# A nanobody against an SLH domain-containing protein from Bacillota

The target is an SLH domain-containing protein from Bacillota, and the sequence used may be one domain of it. SLH domains commonly help anchor proteins to the bacterial cell wall.

Target sequence: MFAVFATRPLPPLADIAGHWGRDSIRTLAGMGIVSGFPDGNFKPNAGVTRAEFVSMLTRALGLSANPGAAAKFRDVDGWAQGPIGAAMEAGIIAGYADYTFDGTRRITRAEMAVILQRVLAKVLVSVTRTAEAEFADVKTFPAWAADGIRAASRAGLVRGFHDRTFRPDNTTTRAETAAMLYRLIAER

The site combines helix surfaces with the loops beside them. Leu61, Val119, Leu120, Val123, Leu124 and Ile185 give it a greasy character, while Lys122, Arg129, Arg154, Arg183 and Arg188 add positive charge. Exposed backbone around Ala155 and from Ile185 to Arg188 offers hydrogen-bonding groups.

The binder is a nanobody, numbered sequentially along its chain.

Starting nanobody: QVQLVESGGGLVQAGGSLRLSCAASGYGFRIIASGWFRQAPGKEREGVAAMMWGTGVTLYADSVKGRFTISRDKGKNTVYLQMDSLKPEDTATYYCAALLIIKGKGLRDQWGQGTQVTVSS

Folding the sequences together gives this model.
Amino acid sequence: MFAVFATRPLPPLADIAGHWGRDSIRTLAGMGIVSGFPDGNFKPNAGVTRAEFVSMLTRALGLSANPGAAAKFRDVDGWAQGPIGAAMEAGIIAGYADYTFDGTRRITRAEMAVILQRVLAKVLVSVTRTAEAEFADVKTFPAWAADGIRAASRAGLVRGFHDRTFRPDNTTTRAETAAMLYRLIAER
Amino acid sequence: QVQLVESGGGLVQAGGSLRLSCAASGYGFRIIASGWFRQAPGKEREGVAAMMWGTGVTLYADSVKGRFTISRDKGKNTVYLQMDSLKPEDTATYYCAALLIIKGKGLRDQWGQGTQVTVSS
């Protein structure tokens, strides 16, 4: 909800100049998919909330806002209704059994991977029987996320760390989100 | 509005080669990913090969790895499956599928009608 909406070009994002995600962030910002904050920073290492992640993803996918589809959630209102409703209609997110989305909680890397699996679900990820090396921390993968982590990693959308771990419970940063979205929609 | 059209199937002897094509026709779309699937009579449809257009990553089923190659021509919105060293068990109807962003509609998956590949002994 800290999107900057202006009729002029936004100031340069001061805090990404030396950041590994700079090029992805700049490209996506120019496309209107991600935005900096009013103070001129992007905050590349900050965590992303579930609602913020879905908002960026729906813009990347060209989905039209659908606030009516978000009406079933008792905890989704304001700016988040459009993007969450769009993602619900597209079938790429699901809420909880108690009719909540929990949009203000920081999204984990495992949750991000599952959403990406749903984006890819019917076309790519059926080629899953290859016995490739697992992440070093595969024992920590929640059962609900294991397939999603493998699918997103094999598609090249998410990456492990240098120690070959995935770290499913880590919060996803704004830079990681931008890099993943760039990989998803960039034409090479 | 967007159609996927497969071509290049046919009858071939074991050890031979075929190249399948899948052209996406229409306008106002972007291809996120492409895949080839196959279904033999009495069996479930299975994925054969896939390609992410943004990352260039390719994925193959174990049964075809080393023999089949997926590729694309971005200018023609066309994906190919080069099938070498064909075996009778490769006999199936082959389907192209794509994950698309369609202007005005957003994310959609699209499937072709299929093309028959028959590999004789």

In the starting model, CDR3 residues Leu99, Ile101 and Leu107 covered the target's Leu61 and the helix around Val119 to Val123. CDR2 lay over Ala155 to Leu157 and Arg183, and CDR1 reached Leu124 and Ile185. All structures and binding effects described here were calculated; none was measured in a laboratory.

## 1. I101S

Ile101, in the binder's CDR3, rested against target Leu61. This replacement exchanged its greasy side chain for a small polar one.

I101S was predicted to be deleterious, so the starting design stayed in place. Ser101 made a side-chain hydrogen bond to the backbone of Leu61, but the apolar contact was gone, as was Met52's contact with target Leu124. The new hydrogen bond probably did not repay the lost hydrophobic contact.

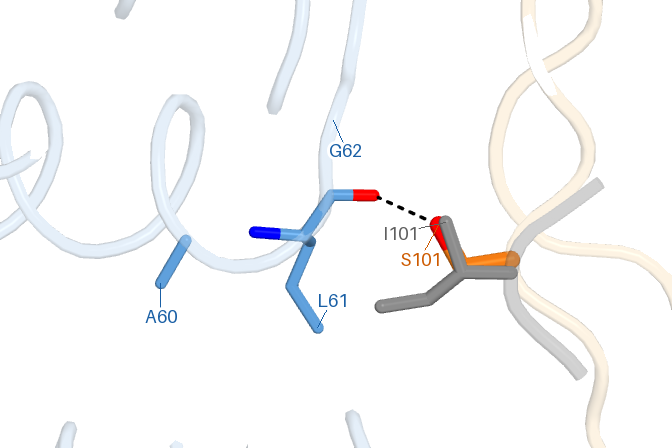
The I101S replacement near target residues Ala60, Leu61 and Gly62, with the old side chain in gray, the new one in orange and the target's residues in blue. These views use one predicted model apiece and draw its polar contacts as dashes; the description keeps to bonds found in a majority of the models.

## 2. L59W

Leu59 sat in CDR2, against target Arg154. Tryptophan offered a much larger aromatic surface at the same position.

The computed effect was neutral, and the best design so far did not change. Trp59 reached Leu124, Thr128, Arg154 and Ala155, but Ala50 lost its contact with Leu124 and Thr55 lost its contact with Arg183. The losses nearby may have offset the added surface.

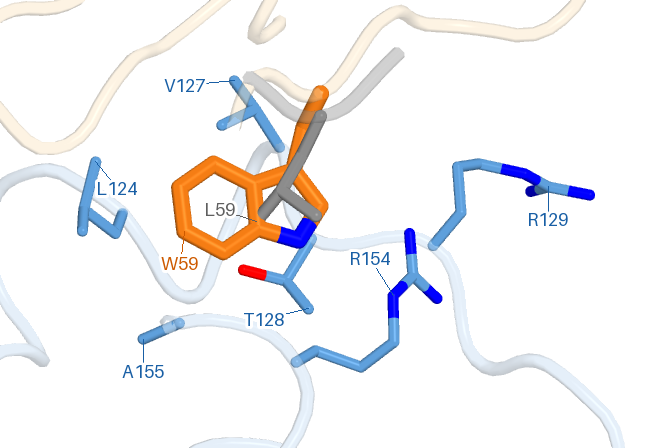
The L59W replacement with target residues Leu124, Val127, Thr128, Arg129, Arg154 and Ala155.

## 3. L59Q

The same CDR2 leucine, still touching target Arg154, was next replaced by glutamine, which is polar but uncharged.

Computed binding was about level with the best design so far, which was kept. Gln59 had only slight contact with Leu124, Val127, Thr128, Arg154 and Ala155. With both a large aromatic and a polar side chain tolerated, this position seemed undemanding.

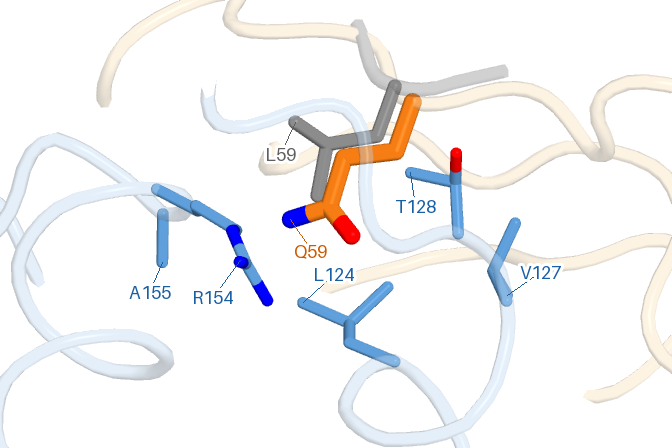
The L59Q replacement with target residues Leu124, Val127, Thr128, Arg154 and Ala155.

## 4. T55E

Thr55, also in CDR2, used its side chain to hydrogen-bond to the backbone of target Ala155, and it touched Gly156 and Arg183. Glutamate brought a negative charge to this arginine-rich edge.

T55E was predicted to be neutral and was not carried forward. Glu55 formed a salt bridge with target Arg159 and kept contact with Arg183, but the hydrogen bond to Ala155 disappeared and Lys74 no longer touched Arg188. The charge pairing plausibly made up for what was lost.

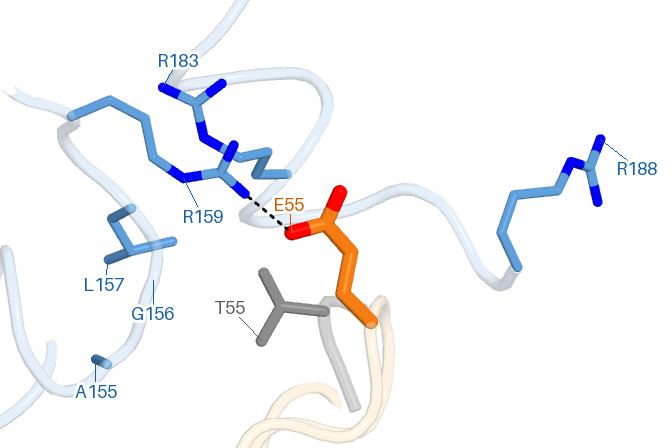
The T55E replacement with target residues Ala155, Gly156, Leu157, Arg159, Arg183 and Arg188.

## 5. A33L/R108Q

Two replacements were made together. Ala33, in CDR1, touched target Leu124; Arg108, in CDR3, had no lasting contact with the target.

The pair was predicted to be beneficial and became the best design so far. Leu33 now touched both Val123 and Leu124, while Gln108 still had no lasting contact. Ile101 also reached Ile185, and the backbones of Leu107 and target Leu61 became hydrogen-bonded. Leucine's larger apolar side chain suits this greasy patch, which makes it the likelier contributor, but the two replacements were never separated.

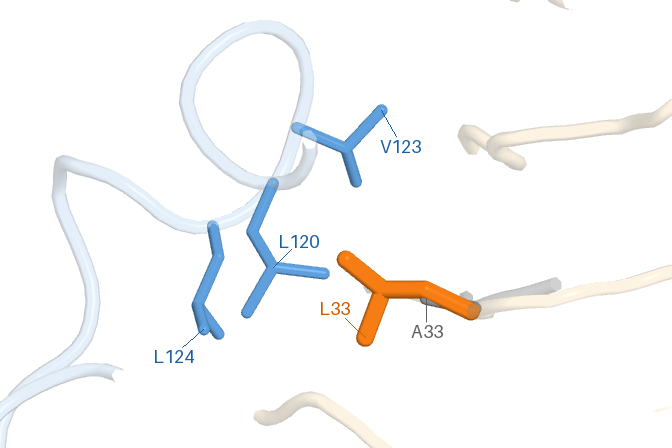
The A33L replacement with target residues Leu120, Val123 and Leu124.

## 6. W53S

Trp53, in CDR2, made only glancing contact with target Ala186 and Glu187. Serine removed most of that bulk.

Computed binding went up, and W53S joined the best design so far. The backbone of Ser53 now hydrogen-bonded with the backbone of target Arg188. The gain probably came from this backbone pairing rather than from the serine side chain, for which no contact was seen.

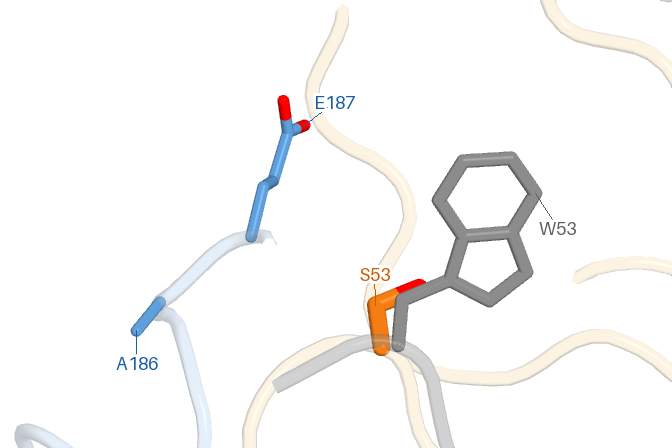
The W53S replacement beside target residues Ala186 and Glu187.

## 7. S53R/L107R

This round put arginine at two positions. Ser53 held the backbone pairing with target Arg188. Leu107, in CDR3, touched Leu61 and was hydrogen-bonded to it, backbone to backbone.

The double replacement was predicted to be strongly deleterious, leaving the best design so far as it was. The nanobody shifted on the target. Arg53 found no lasting contact, and Arg107 hydrogen-bonded through its side chain to the backbone of Ile185. Contacts made by Arg30, Ile31 and Leu33 were also lost. Adding positive charge to a site already rich in it is a likely problem, though the share of each arginine is unknown.

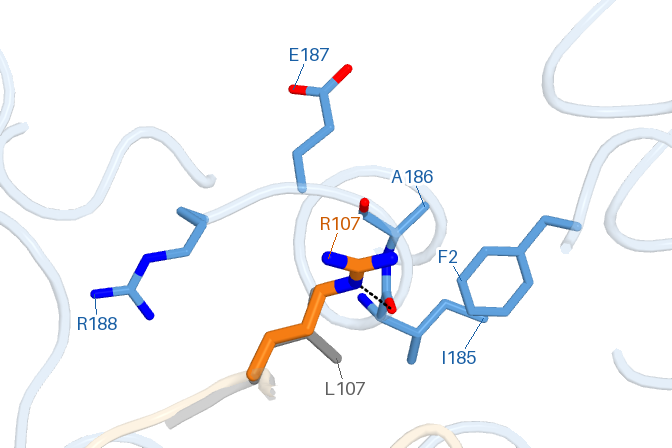
The L107R replacement, with the old binder laid onto the new pose, near target residues Phe2, Ile185, Ala186, Glu187 and Arg188.

## 8. T55D

Round 8 returned to Thr55 in CDR2. Besides its side-chain hydrogen bond to Ala155 and its contacts with Gly156 and Arg183, its backbone now hydrogen-bonded to target Arg188. Aspartate is negative like glutamate, but shorter.

T55D was predicted to be deleterious and was dropped. Asp55 did form a salt bridge with target Arg159, but threonine's listed contacts were lost, along with the pairing between Ser53 and Arg188. One salt bridge apparently did not cover those losses.

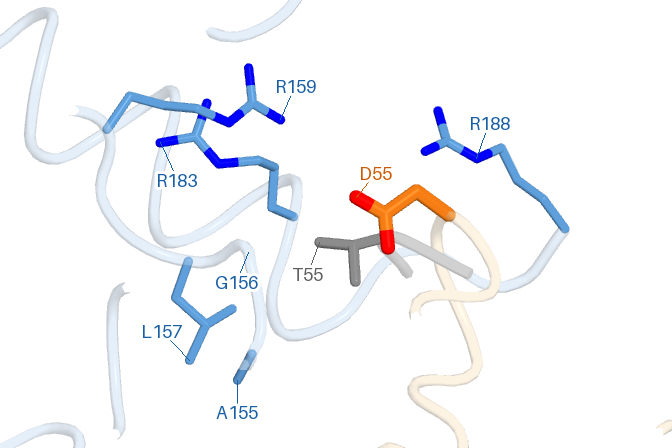
The T55D replacement with target residues Ala155, Gly156, Leu157, Arg159, Arg183 and Arg188.

## 9. T55M

Methionine was then tried in place of Thr55, with the same contacts at stake: Ala155, Gly156, Arg183 and Arg188. It is longer, flexible and largely apolar.

The prediction was strongly deleterious, and the best design so far stood. Met55 touched only Arg183. Leu99 and Leu107 gained contact with Lys122, but the Ser53 pairing with Arg188 and Arg30's contact with Glu187 were lost. Methionine could not replace threonine's side-chain hydrogen bond, although that alone may not account for so large a drop.

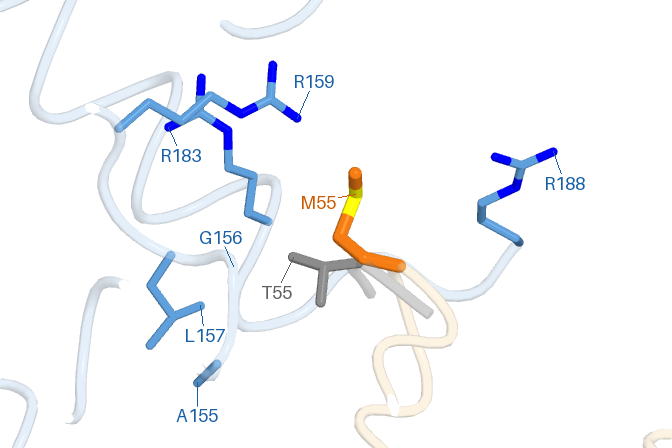
The T55M replacement with target residues Ala155, Gly156, Leu157, Arg159, Arg183 and Arg188.

## 10. V57D

Val57, in CDR2, touched target Ala155. Aspartate substituted a charged side chain for an apolar one.

Computed binding went down, and valine was retained. Asp57 still touched Ala155 and added a side-chain hydrogen bond to the backbone of Gly156. The likely cost was placing a charge against an apolar neighbor, which the extra hydrogen bond did not offset.

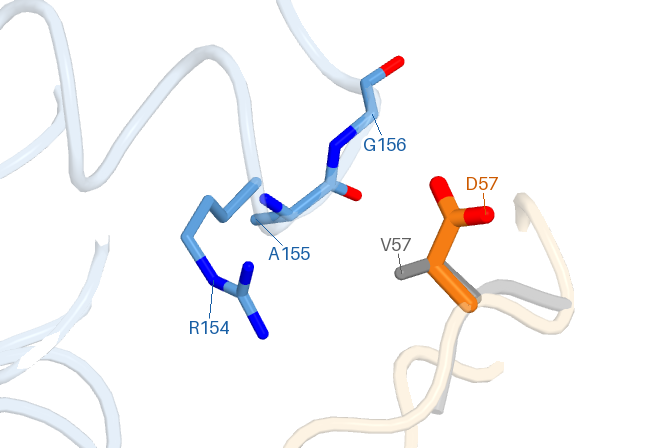
The V57D replacement with target residues Arg154, Ala155 and Gly156.

## 11. D109A

Asp109, near the end of CDR3, lay against target Lys122. Alanine removed its negative charge and most of its side chain.

D109A was predicted to be beneficial and was carried forward in the best design so far. Ala109 had only faint contact with Lys122 and Val123, while Leu107 gained contact with Lys122 and Leu99 lost contact with Leu120. Losing an acid beside a lysine might have been expected to hurt, and these contacts do not fully explain the gain.

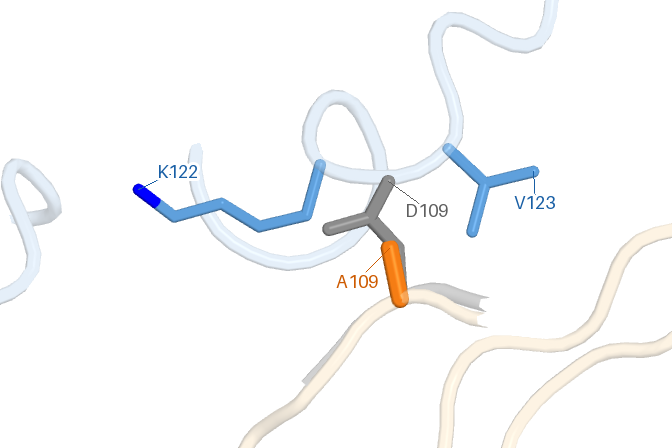
The D109A replacement with target residues Lys122 and Val123.

## 12. S53E/G54F

Two neighbors in CDR2 changed together. Ser53 paired with target Arg188 through its backbone; Gly54 did the same with Ala186 and also hydrogen-bonded to Arg188.

Together they were predicted to be strongly deleterious, and neither was kept. Glu53 had no lasting contact. Phe54 touched Ile185, Ala186 and Glu187, but the backbone hydrogen bonds of both positions were gone. That loss probably outweighed the aromatic contact, though the two effects cannot be separated.

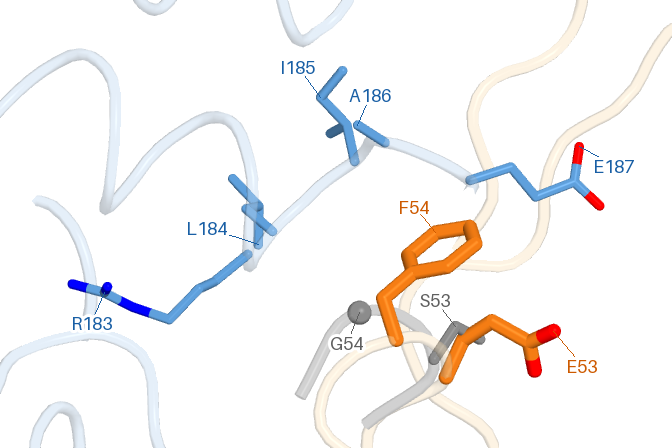
The S53E and G54F replacements with target residues Arg183, Leu184, Ile185, Ala186 and Glu187.

## 13. T55L/L99F

Thr55 still hydrogen-bonded to Ala155 and touched Gly156 and Arg183. In CDR3, Leu99 touched Val119, Lys122 and Val123. This round made the first leucine and the second phenylalanine.

The combination was predicted to be strongly deleterious, so the best design so far remained. The model did not settle on a reliable placement, so no new contacts can be described, nor can the fault be assigned to either replacement.

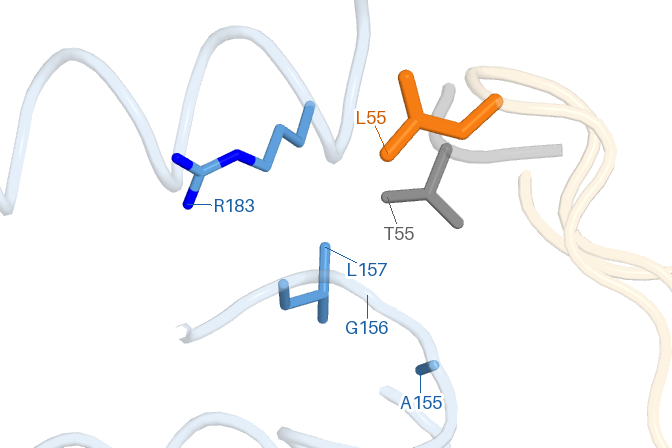
The T55L replacement with target residues Ala155, Gly156, Leu157 and Arg183.

## 14. S53F

Ser53, with its backbone paired to target Arg188, was replaced alone by phenylalanine, restoring an aromatic side chain to this CDR2 position.

S53F was predicted to be neutral, and serine stayed. Phe53 kept the backbone pairing with Arg188. That fits the idea that the pairing matters more here than the side chain.

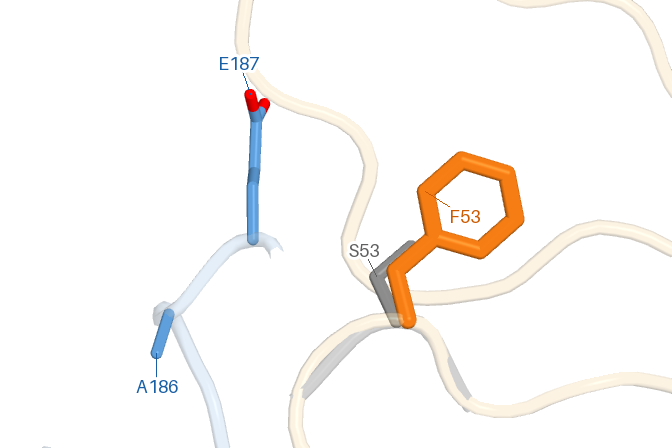
The S53F replacement beside target residues Ala186 and Glu187.

## 15. T55V/A98S

Thr55 kept its contacts with target Ala155, Gly156 and Arg183, and Ala98, in CDR3, brushed Val123. Valine and serine took their places.

The pair made no clear difference to computed binding and was not adopted. Val55 touched only Arg183, without the hydrogen bond to Ala155, and Ser98 still brushed Val123. Valine is close to threonine in size, which may help explain the tolerance, but a small effect from either replacement could be hidden by the other.

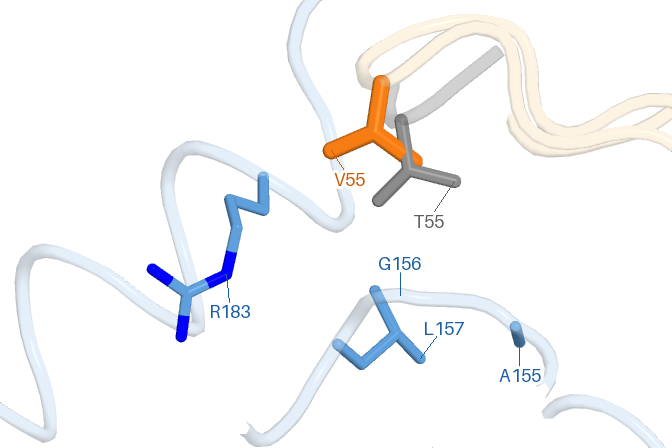
The T55V replacement with target residues Ala155, Gly156, Leu157 and Arg183.

## 16. T55S

The last replacement at Thr55 was serine, which keeps the hydroxyl group but is smaller. The contacts at stake were again those with target Ala155, Gly156 and Arg183.

T55S was predicted to be neutral, and threonine was retained. Ser55 kept the side-chain hydrogen bond to Ala155 and the contact with Gly156, and its backbone hydrogen-bonded to Arg188, but contact with Arg183 was lost. Preserving the hydroxyl likely preserved much of threonine's role.

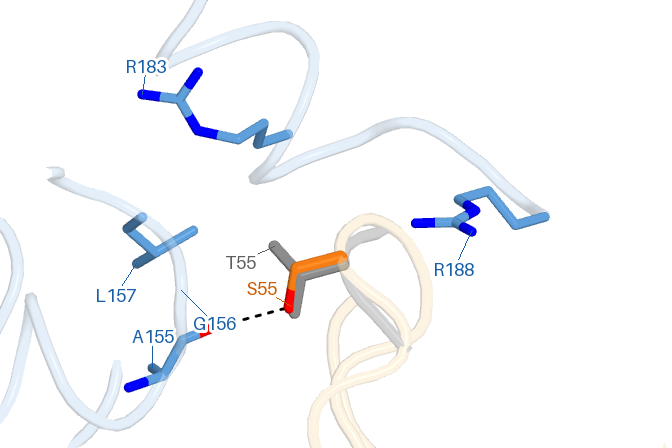
The T55S replacement with target residues Ala155, Gly156, Leu157, Arg183 and Arg188.

## The best design overall

The design that emerged from round 11 remained the best. It carries A33L, R108Q, W53S and D109A, and its computed binding is far better than that of the start.

Final nanobody: QVQLVESGGGLVQAGGSLRLSCAASGYGFRIILSGWFRQAPGKEREGVAAMMSGTGVTLYADSVKGRFTISRDKGKNTVYLQMDSLKPEDTATYYCAALLIIKGKGLQAQWGQGTQVTVSS

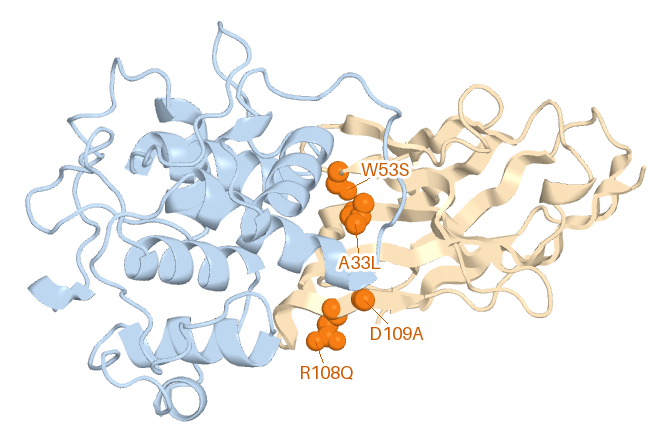
The whole final complex, with the target in pale blue, the binder in pale orange and the side chains that differ from the start as orange spheres.

## What this target wants from a binder

The predictions favor apolar side chains over the greasy part of the site. Ile101 should stay apolar against target Leu61, and Val57 is better than aspartate beside Ala155. Leucine at 33 suits Val123, although its benefit was seen only alongside R108Q. Leu99 and Leu107 also cover this region, but their replacements were tested only in combinations.

Along Ile185 to Arg188, the binder's backbone appears to matter most. Position 53 accepted serine or phenylalanine when its pairing with Arg188 was kept; arginine and glutamate there appeared only in failing pairs. Gly54 is best left alone, with the same caution.

At 55, a small side chain such as threonine or serine is the safe choice, and valine was tolerated alongside A98S. Glutamate was neutral in an earlier background, aspartate was worse and methionine much worse, so a salt bridge with Arg159 is no guarantee of improvement. Position 59 is permissive, and alanine is favored over aspartate at 109. Above all, avoid trading apolar contacts or backbone pairing for a single new polar contact, and be wary of adding positive charge to this already basic surface.